# Fitting a nanobody to a sensor histidine kinase

A surface that mixes nonpolar patches with charges poses a chemical problem: a binder must cover the patches without leaving nearby polar groups short of partners. Our example is a sensor histidine kinase from Actinomycetes, possibly a single domain of it, and the binder is a nanobody. All structures and effects on binding here are estimates from modelling, untested by experiment.

Target sequence: MRIDLDESVTDGAKAPGATGRTAYRVVQEALTNARKHAPGQPVTITVHGAPGAGLTVEVTNPVPEGTRPRVPGGELGLIGLQERAALVGGALTYGRHGQTHRVQARLPWPA

Starting nanobody: EVQLVESGGGLVQAGGSLRLSCVASGISIRKIVVAWYRQPPGNERDWVATIIGGLSLYADSVKGRFTVSRDNAKNTLYLQMNSLEPEDTATYYCWDNTNRIWGQGTLVTVSS

Folding the sequences together gives this model.
């Protein structure tokens, strides 16, 4: 699995613990799903945010032609993380957009 | 062969500091999602810190005391641990979440 990282967060910025834990779990689950559903494809992880602006984490991977559509229930880990993101005041969305699968979390990062 | 090798553990007094290193070989550390975990004696491995691009993320228990960083030229992940407490006693592991590989661990003992 190859990862491309794209970020605009300064090195000294530290998100709140619950936001950080949730962001890391989103990345972990998105990588697990990419390995399962799009093996051998590159994964792009985008991280940006700042205190007062929030934290956005996005994980995308290509979905090759002929790949079977994701079925309901096949993404139970993401459903659980969607609930977890809501509990910390954020949101998580996921789905296929053309030939790309996207997982995006927007999480609070207070000033 | 991808390998992660931790070092820098040892015995330290409460209030002291240690810097852990995790040297990767067989893969570039900038191309993987890496994290620090720790396993206190008789307990499960707990997430400590991770770095994703330029973002440093911490468990609440270590925030403000520990700093994770990366030196891409040395292919090394670091964990600077300050204001150590006896509760920080654990074996510390480097985890490559991308390839699902653990290092061998390095023991940190914090005495009161």
């Amino acid at each position: 699995m190859r990862i491309d990282l794209d970020e605009s967060v300064t090195d000294g910025a530290k998100a709140p613990g619950a936001t950080g834990r949730t962001a890391y779990r989103v990345v972990q689950e998105a990588l697990t799903n990419a390995r399962k559903h799009a093996p051998g494809q590159p994964v792009t992880i985008t991280v940006h945010g700042a205190p007062g602006a929030g934290l956005t984490v996005e994980v995308t991977n290509p979905v090759p032609e002929g790949t079977r559509p994701r079925v309901p229930g096949g993404e139970l880990g993401l459903i659980g993380l969607q609930e977890r993101a809501a509990l910390v005041g954020g949101a998580l969305t996921y789905g296929r957009h053309g030939q790309t699968h996207r997982v995006q979390a927007r999480l609070p990062w207070p000033a | 062969e991808v390998q992660l090798v931790e070092s820098g553990g040892g015995l330290v007094q409460a209030g002291g500091s240690l810097r852990l290193s995790c040297v990767a070989s067989g893969i570039s550390i900038r191309k993987i999602v890496v994290a620090w975990y720790r396993q206190p004696p008789g307990n499960e491995r707990d997430w400590v810190a991770t770095i994703i691009g330029g973002l440093s993320l911490y468990a609440d228990s270590v925030k403000g005391r520990f700093t994770v960083s990366r030196d891409n030229a040395k292919n090394t992940l670091y964990l600077q641990m300050n204001s150590l407490e006896p509760e920080d006693t654990a074996t510390y592991y480097c985890w490559d979440n991308t390839n699902r590989i653990w290092g061998q661990g390095t023991l940190v003992t914090v005495s009161s």

Numbering runs sequentially along each chain, not by an antibody scheme. At the start, the binder's framework and CDR2 loop cover a target helix bearing Arg21, Tyr24 and Val27. CDR2 also reaches the target's Val47 and Trp109, while CDR3 meets its N-terminus and Arg35.

Mutations are always in the binder. Each step is compared with the working design, the best so far, which is initially the starting nanobody.

## CDR3 and the target's helical face

Step 1 changes tyrosine 58 to aspartate in CDR2 and asparagine 97 to aspartate in CDR3. Predicted binding improves. Tyr58 rested against the target's Lys14, whereas Asp58 forms a salt bridge with it. Asp97 keeps the asparagine's hydrogen bond to target Gln28, adds one to Tyr24 and makes a backbone bond to Arg35. Either mutation could explain the gain, and both enter the working design.

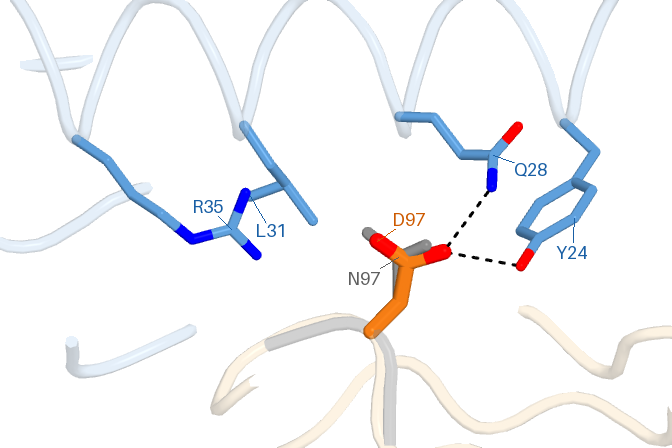
Asparagine 97 to aspartate near target Tyr24, Gln28 and Arg35, with the old side chain gray, the new one orange and target residues blue. These views use one predicted model apiece and draw its polar contacts as dashes; some don't hold up in repeat predictions, and the text doesn't count them.

Step 2 changes valine 33 to threonine in CDR1 and aspartate 97 to tyrosine. Modelled binding is far worse than that of the working design. Val33 covered target Val27 and Leu31, but the more polar threonine touches Ile3 instead. Tyr97 reaches target Leu31 and Thr32 while giving up the bond to Tyr24. Its new contacts apparently do not offset the losses, and neither mutation stays.

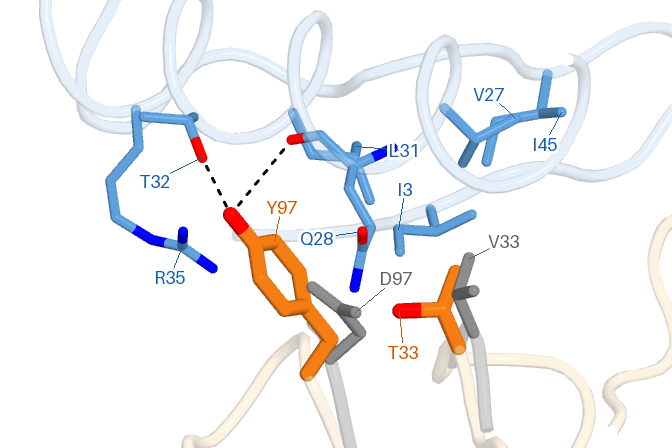
Aspartate 97 to tyrosine and valine 33 to threonine, with target Ile3, Val27, Gln28, Leu31 and Thr32.

Step 3 changes serine 28 to aspartate in CDR1 and threonine 98 to glycine in CDR3. The complex is predicted to strengthen. Position 28 has no lasting target contact in either form. Gly98 gives up threonine's packing on target Met1 and Ile3 but keeps the backbone bond to Arg35, and binder Asn99 gains a bond to the Met1 backbone. Glycine may let the loop settle, though its effect is not isolated. Both mutations carry forward.

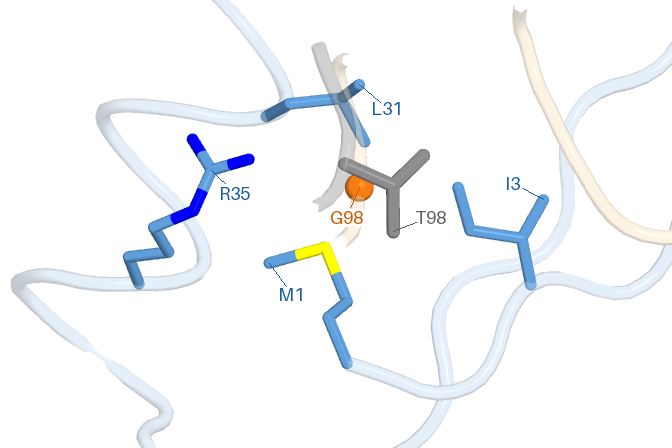
Threonine 98 to glycine beside target Met1, Ile3 and Arg35.

## CDR2 and its neighbors, between helix, strand and loop

In step 4, with isoleucine 52 to phenylalanine and aspartate 58 to proline, the binder is expected to hold the target less firmly. Phe52 adds target Ala23 to isoleucine's partners, Val27 and Val47. Pro58, however, loses the salt bridge to target Lys14, and binder Lys31 loses its bridge to target Asp4. The lost charge pairs may outweigh the extra packing, and the working design stands.

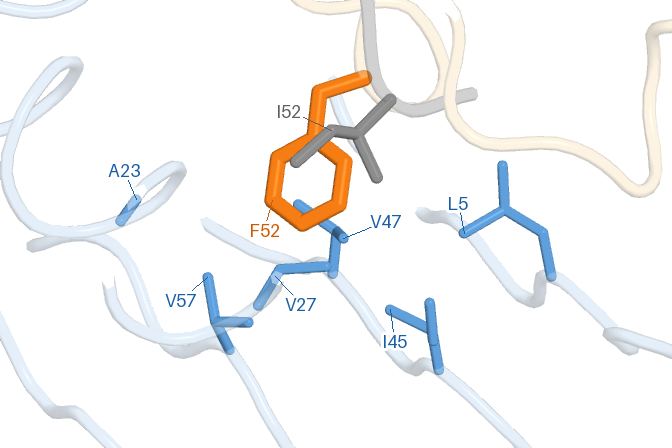
Isoleucine 52 to phenylalanine among target Ala23, Val27 and Val47.

Step 5 changes isoleucine 52 to serine and glycine 54 to alanine. Computed binding worsens sharply, and the binder adopts a different pose. Ser52 leaves the target's valines to hydrogen-bond with Glu7. Gly54 made backbone bonds to target Glu7, Gly12 and Ala13, whereas alanine only grazes the surface. Losing a nonpolar anchor or crowding a tight turn could each be responsible. Both mutations are discarded.

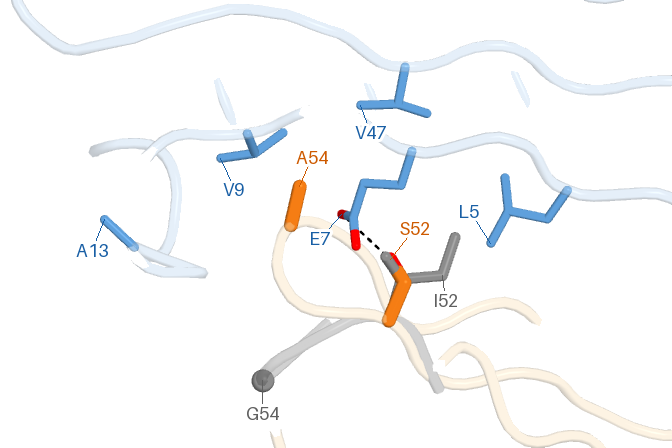
Glycine 54 to alanine and isoleucine 52 to serine near target Glu7, Ala13 and Val47, with the old binder laid onto the new pose.

After step 6, serine 56 to valine and leucine 57 to proline, predicted binding is on par with that of the working design. Val56 loses serine's backbone bonds to target Ala13 and Ala15. Pro57 keeps target Gly20 but leaves Tyr24, which binder Ile52 now touches. The contacts do not readily explain why these losses are tolerated. The working design is unchanged.

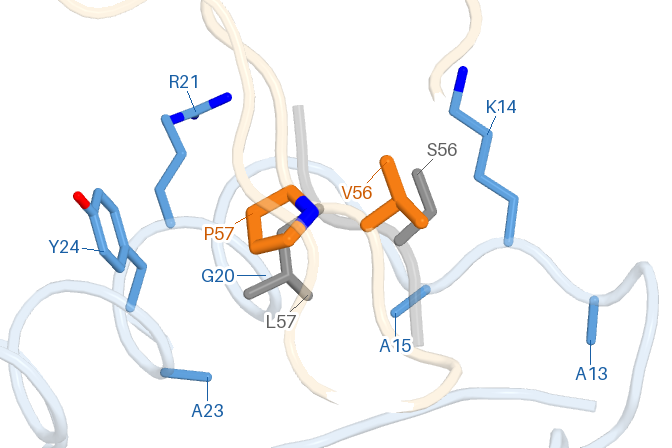
Leucine 57 to proline and serine 56 to valine, with target Ala13, Ala15, Gly20 and Tyr24.

Step 7 changes threonine 50 to asparagine and, in CDR3, asparagine 99 to proline. The modelled complex weakens greatly. Asn50 lies against target Tyr24 as threonine did, but offers the ring a more polar surface. Pro99 loses the bond to the target's Met1 backbone and restricts the loop's shape. Either could be costly, and neither is kept.

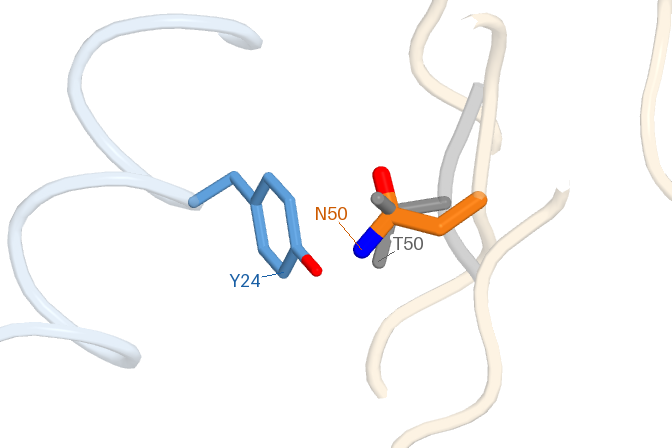
Threonine 50 to asparagine against target Tyr24.

In step 8, with leucine 55 to lysine and asparagine 99 to leucine, the binder is predicted to hold the target much less firmly. Like leucine, Lys55 lies against Val47, Leu55 and Trp109 of the target, but it brings a charge to this nonpolar pocket. Binder Gly54 and Ser56 lose backbone bonds to the target loop, and Leu99 loses the Met1 bond. The charge plausibly unsettles CDR2. Both mutations are dropped.

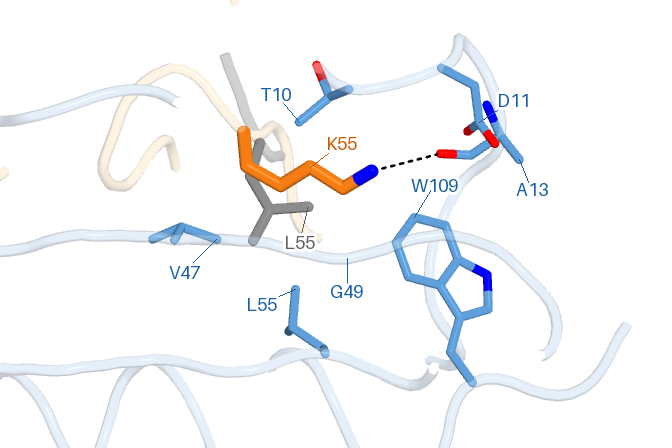
Leucine 55 to lysine among the target's Thr10, Val47, Leu55 and Trp109.

Step 9 changes isoleucine 32 to phenylalanine in CDR1 and leucine 57 to asparagine. Predicted binding worsens. Position 32 only brushes the target, at Leu5 before and Ile3 after. Asn57 keeps target Gly20 but loses Tyr24. Proline lost that contact too, so the amide's polarity or the bulkier Phe32 may matter more. The working design remains.

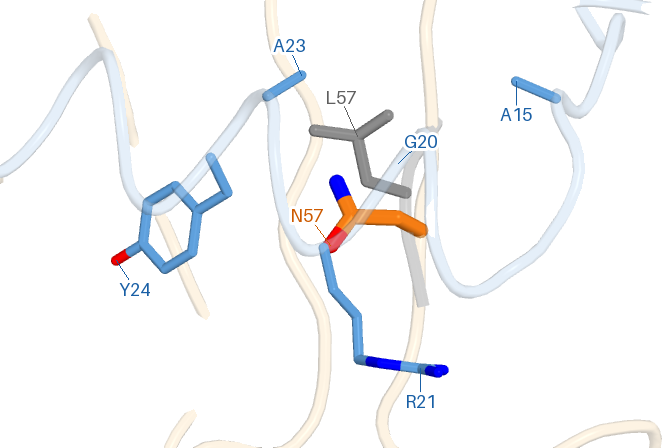
Leucine 57 to asparagine near target Gly20 and Tyr24.

## CDR1 and the target's N-terminal strand

After step 10, lysine 31 to arginine and valine 33 to asparagine, computed binding is worse than that of the working design. Lys31 paired with target Asp4, but arginine sits near the like charge of Arg2, so conserving a charge need not conserve its partner. Asn33 trades target Val27 for Leu31, placing an amide against a nonpolar side chain. Neither mutation is adopted.

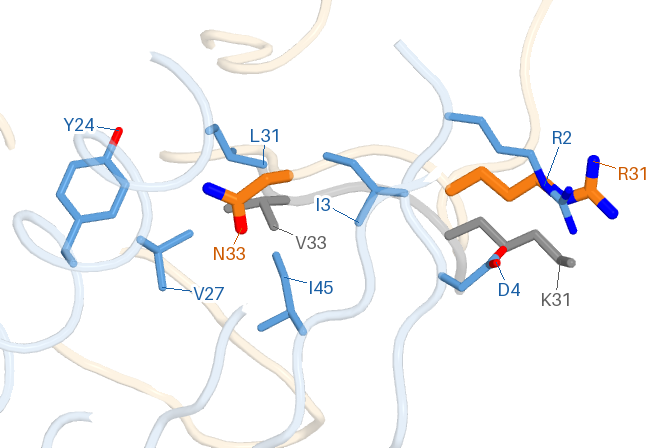
Lysine 31 to arginine and valine 33 to asparagine, with target Arg2, Asp4, Val27 and Leu31.

Step 11 changes lysine 31 to proline and glycine 98 to phenylalanine. The complex is expected to weaken severely. Pro31 loses the bridge to target Asp4. Phe98 keeps the backbone bond to target Arg35 and packs on Met1 and Ile3, as the original threonine did. Meanwhile, CDR2 loses packing on target Ala13, Lys14 and Tyr24, suggesting a wider disturbance. Both are set aside.

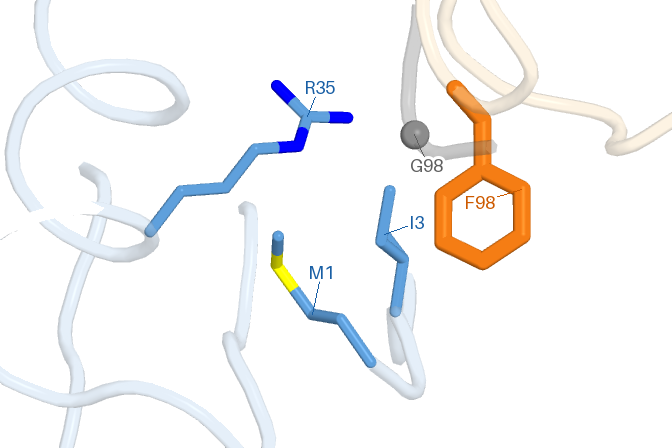
Glycine 98 to phenylalanine beside target Met1, Ile3 and Arg35.

In step 12, with lysine 31 to glutamate and glycine 53 to leucine, the modelled binder holds the target less firmly. Glu31 exchanges the bridge to target Asp4 for a backbone bond with Ile3. Where glycine made little contact, Leu53 presses against target Leu5, Thr46 and Val47. However, binder Gly54 loses its bond to target Glu7, and framework Arg70 loses its bridges to Glu7 and Asp11. The added bulk may displace this polar network, and the working design stands.

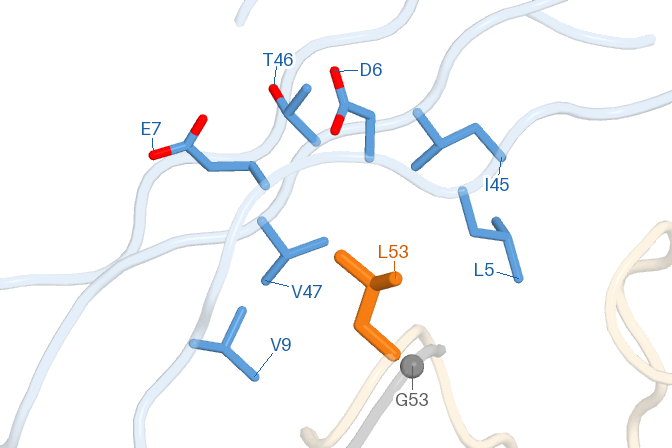
Glycine 53 to leucine near target Leu5, Glu7, Thr46 and Val47.

## CDR2 and CDR3 across the site

Step 13 changes leucine 57 to methionine and, in CDR3, arginine 100 to glutamate. Predicted binding improves. Met57 preserves leucine's contacts with target Gly20 and Tyr24. Arg100 sat against the like charge of target Arg35, whereas Glu100 forms a salt bridge with it. Turning repulsion into attraction is the likeliest explanation, though methionine may contribute. The gain comes despite the loss of binder Lys31's bridge to target Asp4. Both mutations join the working design.

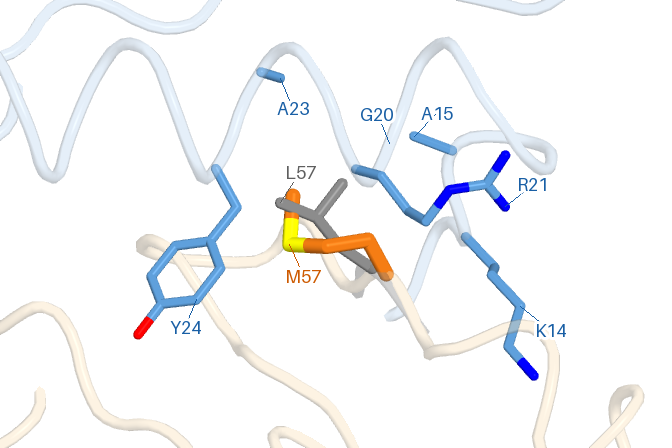
Leucine 57 to methionine beside target Gly20 and Tyr24.

After step 14, aspartate 97 to arginine and asparagine 99 to serine, modelled binding is level with that of the working design. Arg97 loses target Tyr24 and approaches the positive Arg35, but it bonds to Gln28 and Thr32 and lies against Leu31, perhaps in compensation. Ser99 loses the bond to target Met1. Neither that bond nor an acid at 97 seems essential. The working design stays as it is.

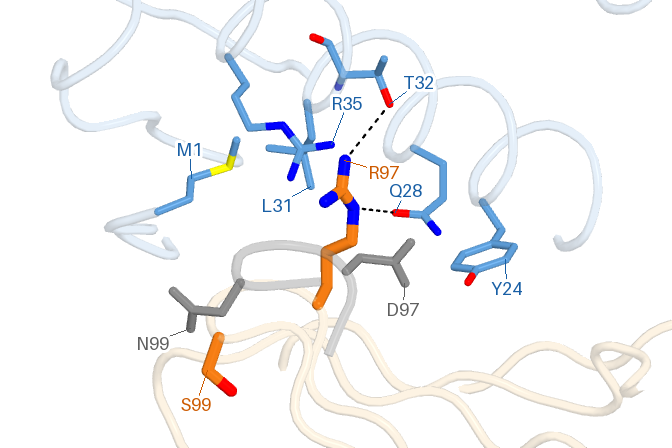
Aspartate 97 to arginine and asparagine 99 to serine, with target Met1, Gln28, Leu31, Thr32 and Arg35.

Step 15 changes threonine 50 to aspartate and leucine 55 to proline. The predicted complex weakens drastically, and no reliable pose emerges, so new contacts cannot be assigned. In the earlier pose, aspartate would put a charge against target Tyr24, and proline would replace the leucine that reaches into the pocket at target Trp109. Both mutations are discarded.

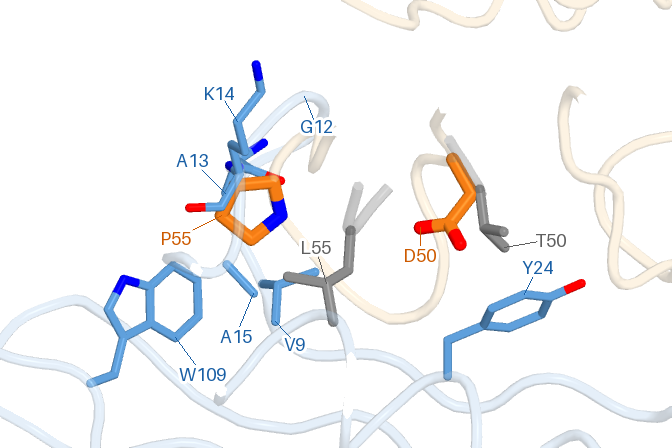
Leucine 55 to proline and threonine 50 to aspartate near target Tyr24 and Trp109, with the variant laid onto the earlier design's pose.

In step 16, with leucine 55 to methionine and glycine 98 to leucine, the binder is expected to hold the target less firmly. Met55 keeps leucine's pocket contacts and adds target Val9, while Leu98 gains Met1 and Ile3. Yet hydrogen bonds from binder Gly54 and Ser56 to target Ala13, and from Asn99 to Met1, disappear. The added packing may come at their expense. Neither mutation stays.

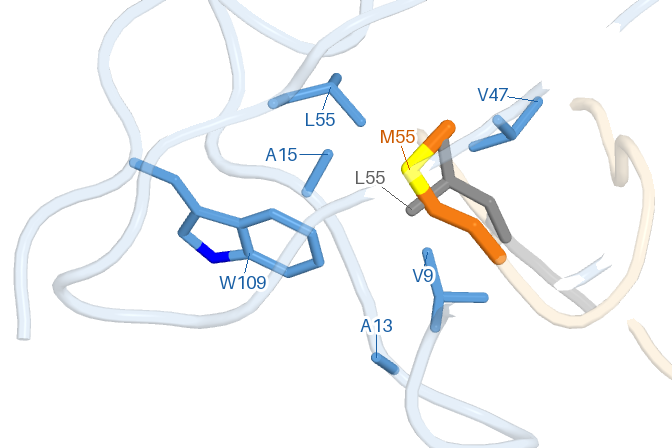
Leucine 55 to methionine among the target's Val9, Ala15, Val47, Leu55 and Trp109.

Step 17 changes isoleucine 52 to leucine and methionine 57 to glutamine. Computed binding worsens. Leu52 keeps target Val27 and adds Ala23 and Val47. Gln57 keeps target Gly20 but leaves Tyr24, and binder Ser56 loses bonds to Ala13 and Ala15. As with asparagine, an amide at 57 may suit this surface poorly, although Leu52 could share the blame. Both are dropped.

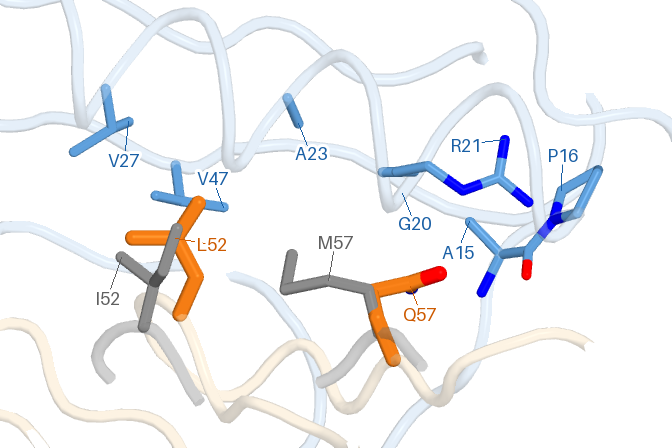
Methionine 57 to glutamine and isoleucine 52 to leucine, with target Gly20, Ala23, Val27 and Val47.

## What this target wants from a binder

The best design comes from step 13 and differs from the start by Asp28, Met57, Asp58, Asp97, Gly98 and Glu100. Its interface is modelled with confidence, and its predicted binding is far better than at the start.

Final nanobody: EVQLVESGGGLVQAGGSLRLSCVASGIDIRKIVVAWYRQPPGNERDWVATIIGGLSMDADSVKGRFTVSRDNAKNTLYLQMNSLEPEDTATYYCWDDGNEIWGQGTLVTVSS

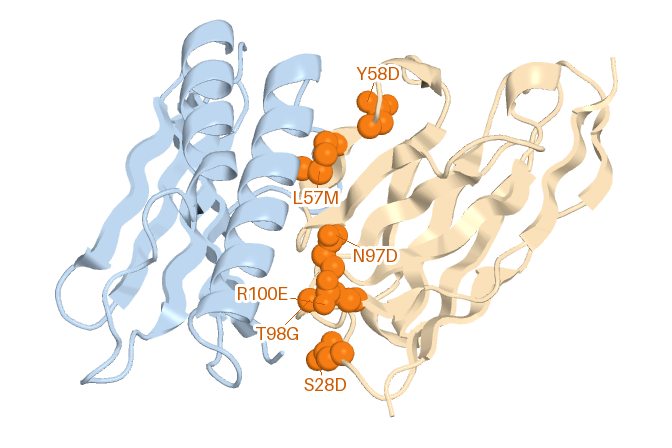
The whole final complex, with the target pale blue, the binder pale orange and side chains that differ from the start as orange spheres.

Because mutations came in pairs, single-position preferences are inferences. The predictions favor a nonpolar center: binder Val33 and Ile52 on target Val27, Thr50 and Met57 against Tyr24, and the binder's Leu55 in the pocket at Val47 and Trp109. Framework Tyr37 and Trp47, never varied, also contact target Tyr24.

Around that center, the predictions favor complementary charges: binder Asp58, Asp60 and Glu100 facing target Lys14, Arg21 and Arg35, and binder Arg70 facing Glu7 and Asp11. Binder position 97 suits a side chain that hydrogen-bonds to target Gln28, while glycine at 53, 54 and 98 appears to leave room for backbone bonds.

The predictions disfavor polar replacements in the center, like charges facing each other, and bulk at those glycines, even when a larger side chain touches more of the target.